# Fitting a nanobody to glyoxalase

How can a binder grip a surface that mixes oily side chains, exposed backbone and charge? This site on Streptomyces glyoxalase presents all three, across a strand bearing methionine and phenylalanine, a proline–glycine–proline patch, and a helix carrying glutamate and arginine.

Target sequence: MTILKTYARLWSDDLDRALPLLEELTGEQPHLRMAFEEVALAAIGDFLVIAGPAEERARYGHGSATVVVDDLDALLTTLAYAGAVITTPATPGPTGRFLYARHADGTEIEYVEWTPELVRRIIRP

Starting nanobody: EVQVVESGGGLVQPGGSLRLSCAASGFSFTDLELFIGWYRQAPGNQHERVAIIFLGGSTLYPDSVKGRFTISRDNAKNTGYLQMNSLKSEDTAVYYCATAILDTGGTMTAYWGQGTQVTVSS

Here is the predicted structure of the unmutated complex.
Amino acid sequence: MTILKTYARLWSDDLDRALPLLEELTGEQPHLRMAFEEVALAAIGDFLVIAGPAEERARYGHGSATVVVDDLDALLTTLAYAGAVITTPATPGPTGRFLYARHADGTEIEYVEWTPELVRRIIRP
Amino acid sequence: EVQVVESGGGLVQPGGSLRLSCAASGFSFTDLELFIGWYRQAPGNQHERVAIIFLGGSTLYPDSVKGRFTISRDNAKNTGYLQMNSLKSEDTAVYYCATAILDTGGTMTAYWGQGTQVTVSS
């Protein structure tokens, strides 16, 4: 099991207001931008911006980071051994499968296994 | 240009079946079709998602249709299908197909068909 990418999560009402500063700071354009389930998402550099009304964002507002791994099942074994609690079970989404886990120290993280196509496109272009 | 065309709607009695089709065209071979979704709207209501199939083959259904509706895709034909069994009067709605395409720049855009009417009536 390998961590492929880690995103710091940011919340906003509007992607178009959040992105200009991040574009300037990172020197990059978003490498993913999508709308799904009434929120908009943009991945830029090491940031993941989650945008939309506060109620809709709250469905994603539990974790401080999003961590992309190559093997979510292997991660589950490591998390269980470390005493983490799965707060959202593995669930399909547009980029692949995701889950949320709360670590023993109270930190909550979204873990995502991207589809092979997306890994090739973004991690190994 | 990307086009999405639904077909297969009609009038059916309660307990009957229909199969909806969703044909997508006009996107590049370098684009990824991330999901195909079926949504429905009855008069005066907002859109309700009734089925979604993701690129990896995973599916989601709301409880209102689970066990009765099945979404599938035929990648060779760029076509998605919604098999609707055990239809009820509550299933009466316009059904829309949405196709989500990820371009090479990483932007996902949803494209919608025109809608096809499904009426379940005795």

All structures and binding outcomes here are computed, not measured. Residues are numbered sequentially along each chain, with no antibody scheme. Each trial mutates the template, the best nanobody so far, and mutations carry forward only where stated. CDR1, CDR2 and CDR3 are the binder's variable loops.

## 1. D103Y

What happens to binding when CDR3 carries D103Y?

Result: Predicted binding deteriorates sharply. The backbone of binder Asp103 hydrogen-bonds to target Arg121, while the variant cannot be placed reliably. A small, negative side chain may suit this positive neighbour better than a bulky ring.

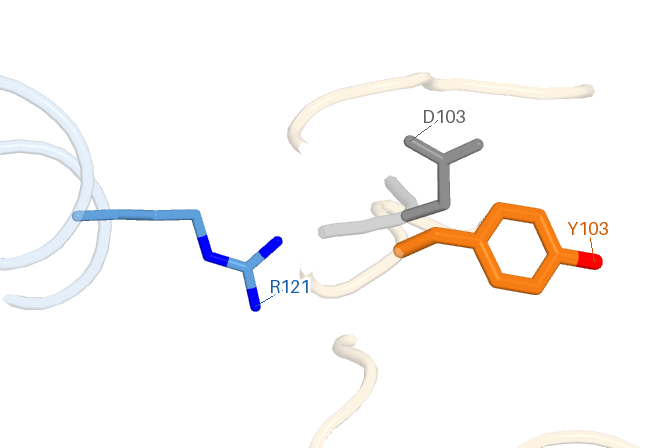
D103Y overlaid on the template's pose near target Arg121, with the old side chain grey, the new one orange and target residues blue. Here and below, any dashes link polar atoms that lie close in one sampled model; only those that persist from model to model count as bonds in the text.

## 2. L102F and T104V

What is the verdict on L102F with T104V in CDR3?

Result: Strongly detrimental, by prediction. In the template, Leu102 rests against target Leu32 and Thr104 grazes target Arg121. The variant has no dependable pose, and neither mutation can be blamed alone.

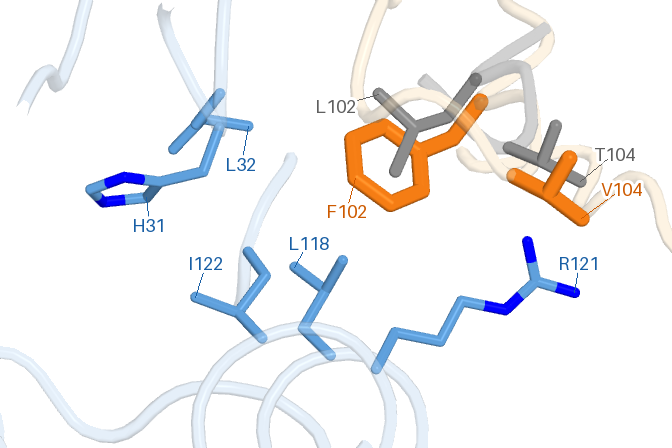
L102F and T104V near target Leu32, Leu118 and Arg121.

## 3. L102E

Does L102E compromise binding?

Result: Yes, modelled binding is severely compromised. The new contacts are uncertain, but placing a charge where binder Leu102 met the oily target Leu32 probably costs favourable interactions with water.

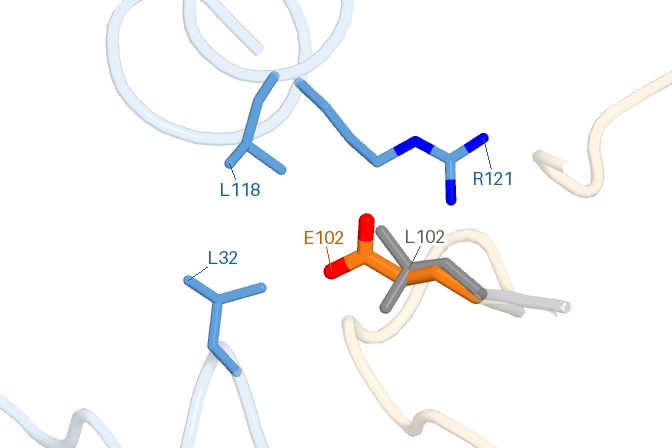
L102E overlaid on the template's pose near target Leu32, Leu118 and Arg121.

## 4. F54Y and T104W

True or false: the variant with F54Y and T104W binds less tightly than the template?

Result: False; predicted binding is roughly equal. In CDR2, Phe54 covers target Pro92, Gly93 and Pro94, whereas tyrosine hydrogen-bonds to the Gly93 backbone and touches target Gly96 and Thr115. Binder Trp104 leans on target Arg121, which threonine only brushed. Among other shifts, binder Arg49 loses its salt bridge to target Glu37, so gains and losses may cancel.

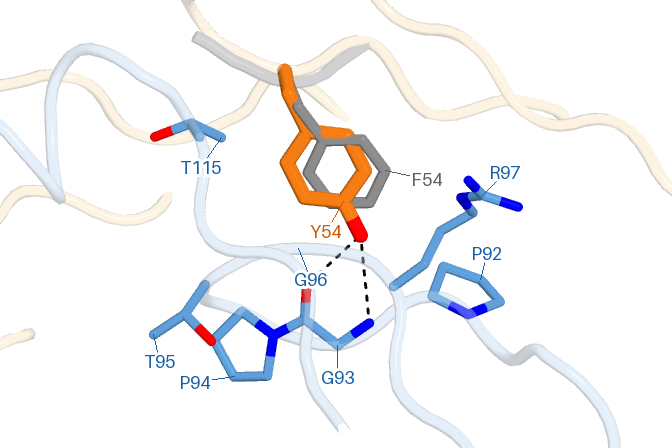
F54Y near target Pro92 to Arg97 and Thr115, with the template overlaid on the new pose.

## 5. G106S

Would you expect G106S in CDR3 to destabilise the complex?

Result: Yes, it is predicted to be greatly destabilised. Binder Gly106 hydrogen-bonds to target Arg33, backbone to backbone. Serine yields no trustworthy pose, perhaps because this close approach needs glycine's small size or flexibility.

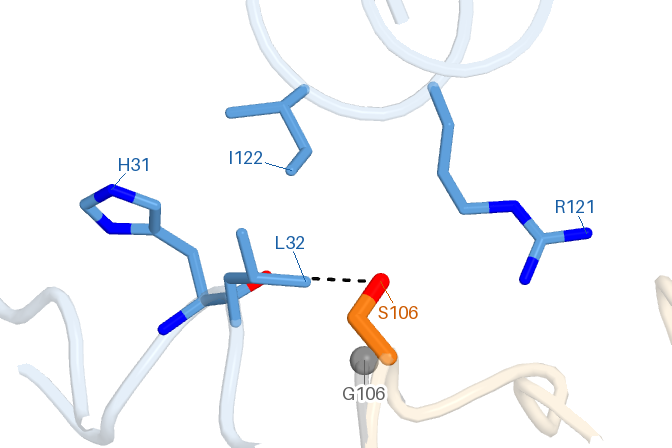
G106S near target His31, Leu32 and Arg121.

## 6. F54L

If the template acquires F54L, which way does binding move?

Result: Steeply downward, the prediction says. The variant's placement is unresolved, but leucine lacks the flat aromatic face that probably suits target Pro92 and Pro94.

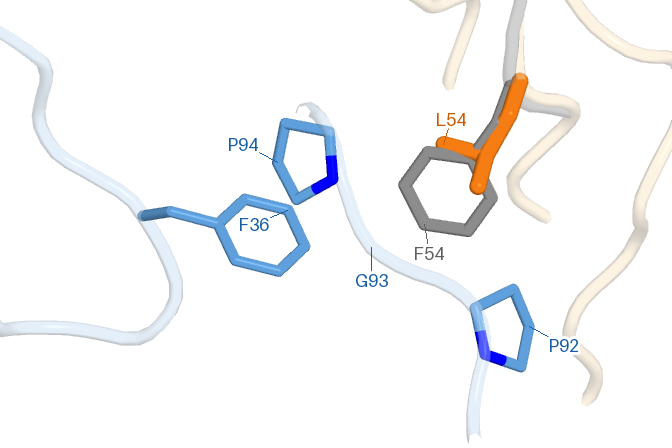
F54L overlaid on the template's pose near target Phe36 and Pro92 to Pro94.

## 7. L32I

What happens to binding when CDR1 carries L32I?

Result: Computed binding deteriorates greatly. Binder Leu32 lies against Glu117 and Arg121 of the target helix, and isoleucine gives no reliable arrangement. Both are oily, so the position of the branch may be what matters.

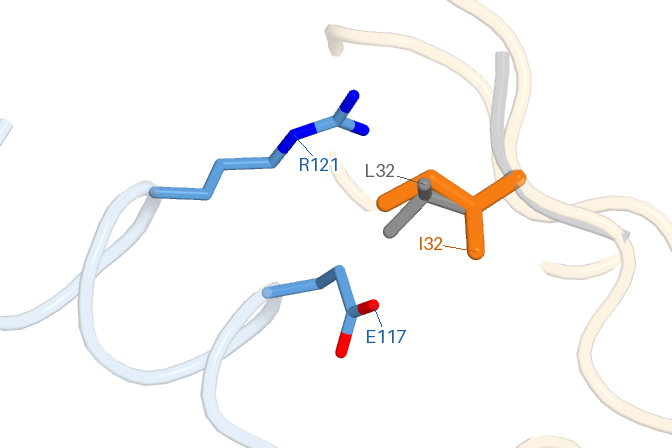
L32I beside target Glu117 and Arg121.

## 8. I52V and D103Q

What is the verdict on I52V in CDR2 with D103Q?

Result: Predicted to be highly detrimental. Binder Ile52 contacts target Phe36, and the binder's Asp103 backbone bonds to target Arg121. Shortening one side chain or neutralising the other could hurt, but their effects cannot be separated and the new contacts are unknown.

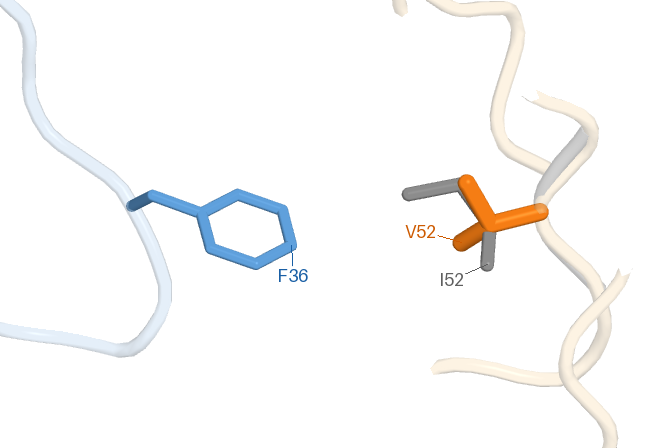
I52V overlaid on the template's pose beside target Phe36.

## 9. G106Y

Does G106Y compromise binding?

Result: Yes, expected binding falls heavily. Like serine, tyrosine leaves the pose uncertain, reinforcing the inference that a side chain here disturbs backbone pairing with target Arg33.

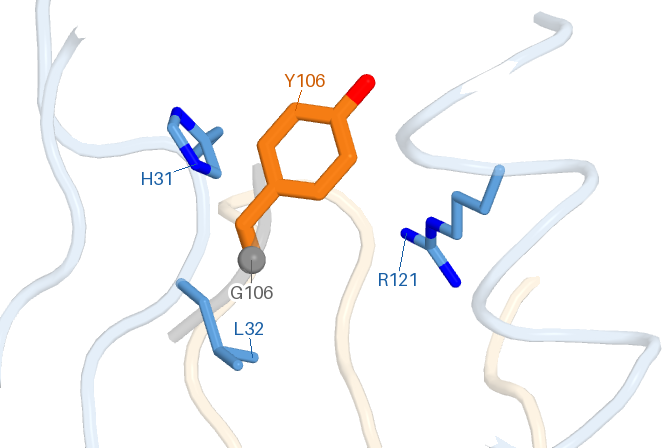
G106Y near target His31, Leu32 and Arg121.

## 10. M108I

True or false: M108I in CDR3 loosens binding?

Result: True; predicted binding is much weaker. Binder Met108 pairs its backbone with that of target Arg33 and nestles against target Met34. The variant has no clear placement; isoleucine's branch next to the backbone may crowd this fit.

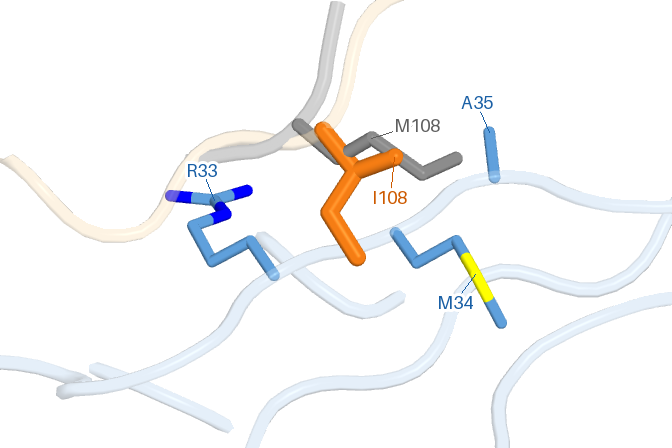
M108I beside target Arg33, Met34 and Ala35.

## 11. F54S and L102W

Would you expect F54S with L102W to destabilise the complex?

Result: Yes, the modelled complex is far less stable. Serine removes the ring covering the target prolines, while tryptophan adds bulk where leucine met target Leu32. No credible pose emerges, and either mutation could be responsible.

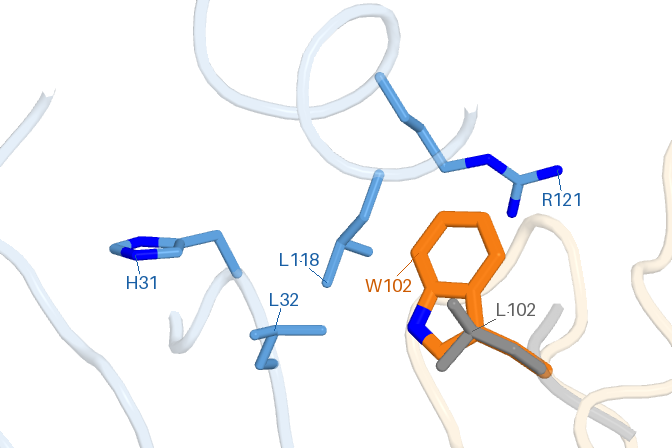
L102W overlaid on the template's pose near target Leu32, Leu118 and Arg121.

## 12. S58G

If CDR2 acquires S58G, which way does binding move?

Result: Sharply upward, by prediction. Binder Ser58 sits against target Pro92, which glycine only skims. Reduced contact does not itself explain the gain, though glycine may relieve crowding or ease the loop's turn. S58G joins the template.

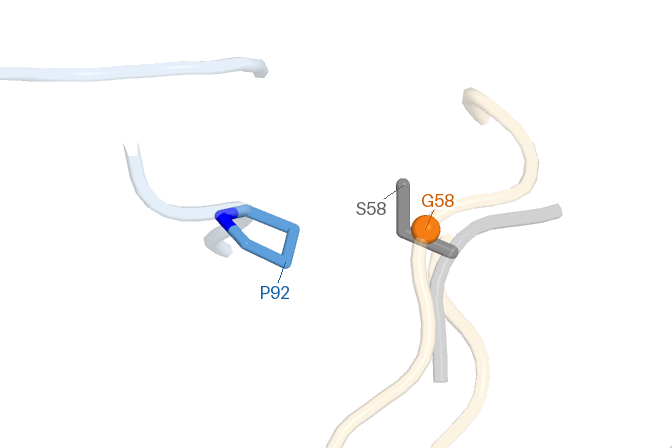
S58G beside target Pro92.

## 13. F54N

What happens to binding when the binder carries F54N?

Result: Predicted binding becomes far worse. Asparagine trades the ring's packing for hydrogen bonds to the backbone of target Gly93 and Gly96, and binder Ile52 loses touch with target Phe36. Polar bonds apparently cannot replace the aromatic surface.

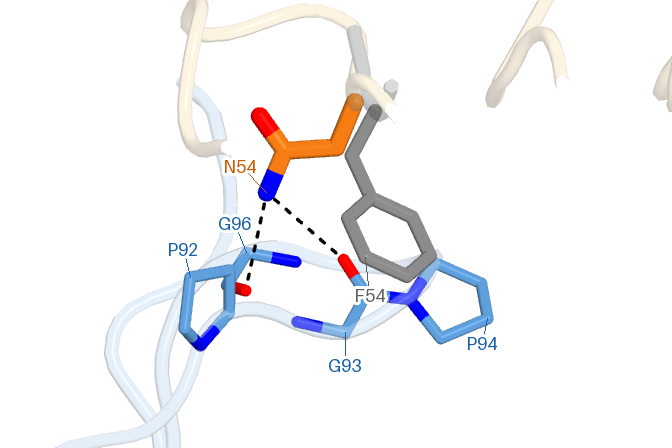
F54N near target Pro92, Gly93, Pro94 and Gly96.

## 14. E33I

What is the verdict on E33I in CDR1?

Result: Beneficial, as computed. Neither Glu33 nor Ile33 of the binder touches the target consistently, so contacts offer no explanation. An indirect effect on loop shape or charge is possible. E33I joins the template.

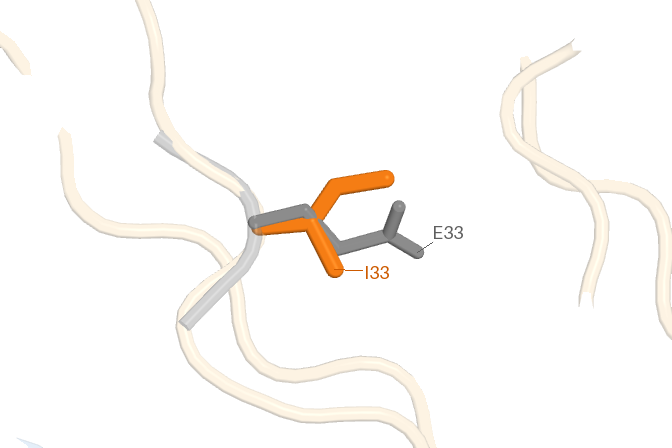
E33I, with no target residue close enough to draw.

## 15. F54Y

Does F54Y alone compromise binding?

Result: No, predicted binding stays about level. Tyrosine still covers target Pro92 to Pro94, supporting the idea that the ring is what counts. Target Phe36 exchanges binder residues 52 and 54 for Tyr39 and Ala110, and binder Tyr39 gains a hydrogen bond to target Glu37. The template keeps Phe54.

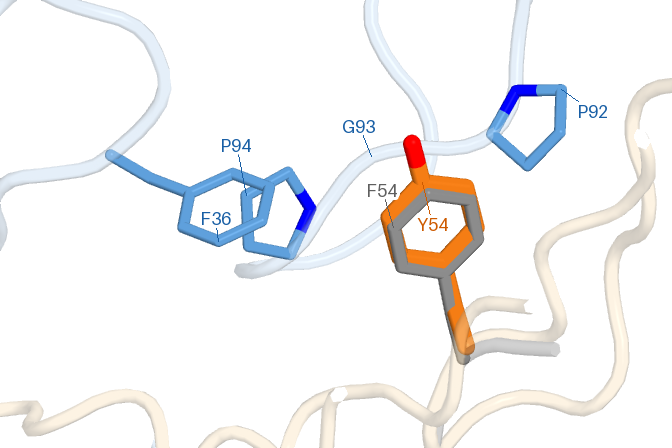
F54Y near target Phe36 and Pro92 to Pro94.

## 16. M108W

True or false: the M108W variant binds less tightly than the template?

Result: True; modelled binding is far weaker. Tryptophan retains the backbone bond to target Arg33 and the contact with Met34, and touches target Phe36 instead of Ala35. Binder Ile52 and Phe54 both lose Phe36, suggesting that the large ring displaces them.

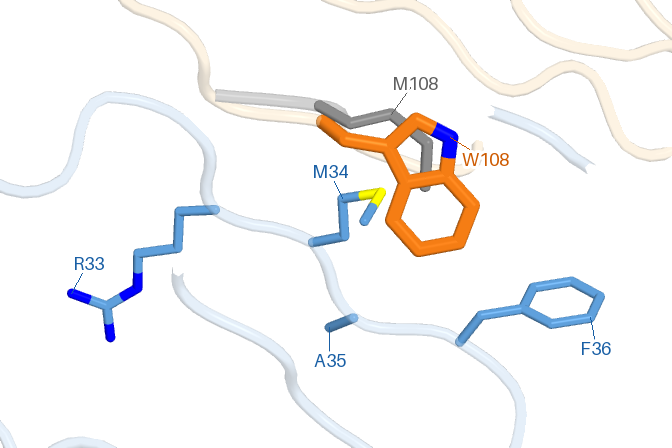
M108W beside target Arg33 to Phe36.

## 17. A100G and A110T

Would you expect A100G with A110T in CDR3 to destabilise the complex?

Result: No, it is predicted to be stabilised. Neither alanine makes lasting target contact, nor does binder Gly100, and Thr110 only grazes target Ala35. Binder Leu102 and Met108 lose contact with target Leu32 and Ala35, respectively. Contacts leave the gain unexplained, and neither mutation earns sole credit. Both join the template.

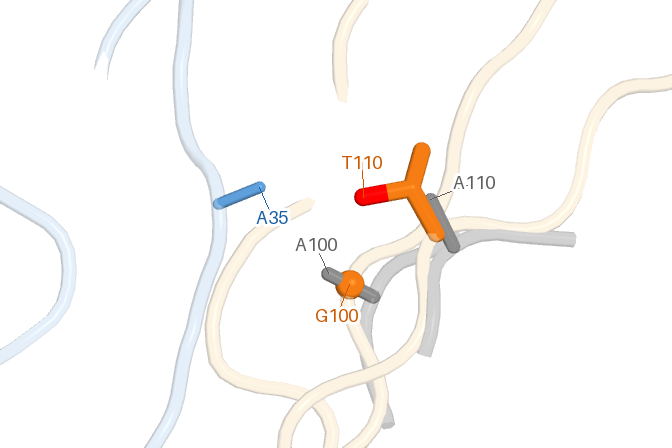
A100G and A110T, shown with target Ala35.

## What the predictions favour

The best design carries E33I, S58G, A100G and A110T. It is predicted to bind far better than the starting nanobody, with a confidently modelled interface.

Final sequence: EVQVVESGGGLVQPGGSLRLSCAASGFSFTDLILFIGWYRQAPGNQHERVAIIFLGGGTLYPDSVKGRFTISRDNAKNTGYLQMNSLKSEDTAVYYCATGILDTGGTMTTYWGQGTQVTVSS

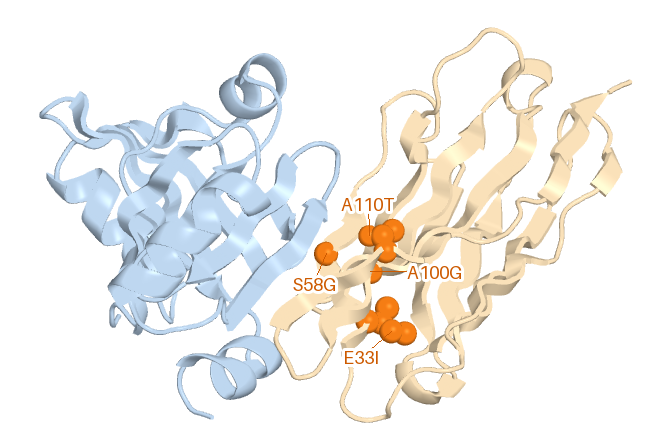
The final complex, with the target pale blue, the binder pale orange and mutated side chains as orange spheres.

Along the target strand, the predictions favour tiny Gly106 and flexible, unbranched Met108 in the binder, both pairing with the backbone of target Arg33. Hydrophobic binder Phe35, Ile52 and Phe54 gather around target Phe36, while framework Tyr39 and Arg49 offer target Glu37 a hydrogen bond and a salt bridge.

At the proline patch, they favour an aromatic ring at binder position 54, glycine at 58 and the retained contact from Leu60. At the helix, binder Leu32 and Leu55 supply packing, and the backbones of Thr30 and Asp103 hold target Arg121. Binder Ile33 and the Gly100–Thr110 pair are favoured despite little direct contact.

The predictions argue against non-aromatic residues at binder position 54, a side chain at 106, branching or bulk at 108, glutamate at 102, tyrosine at 103 and isoleucine at 32.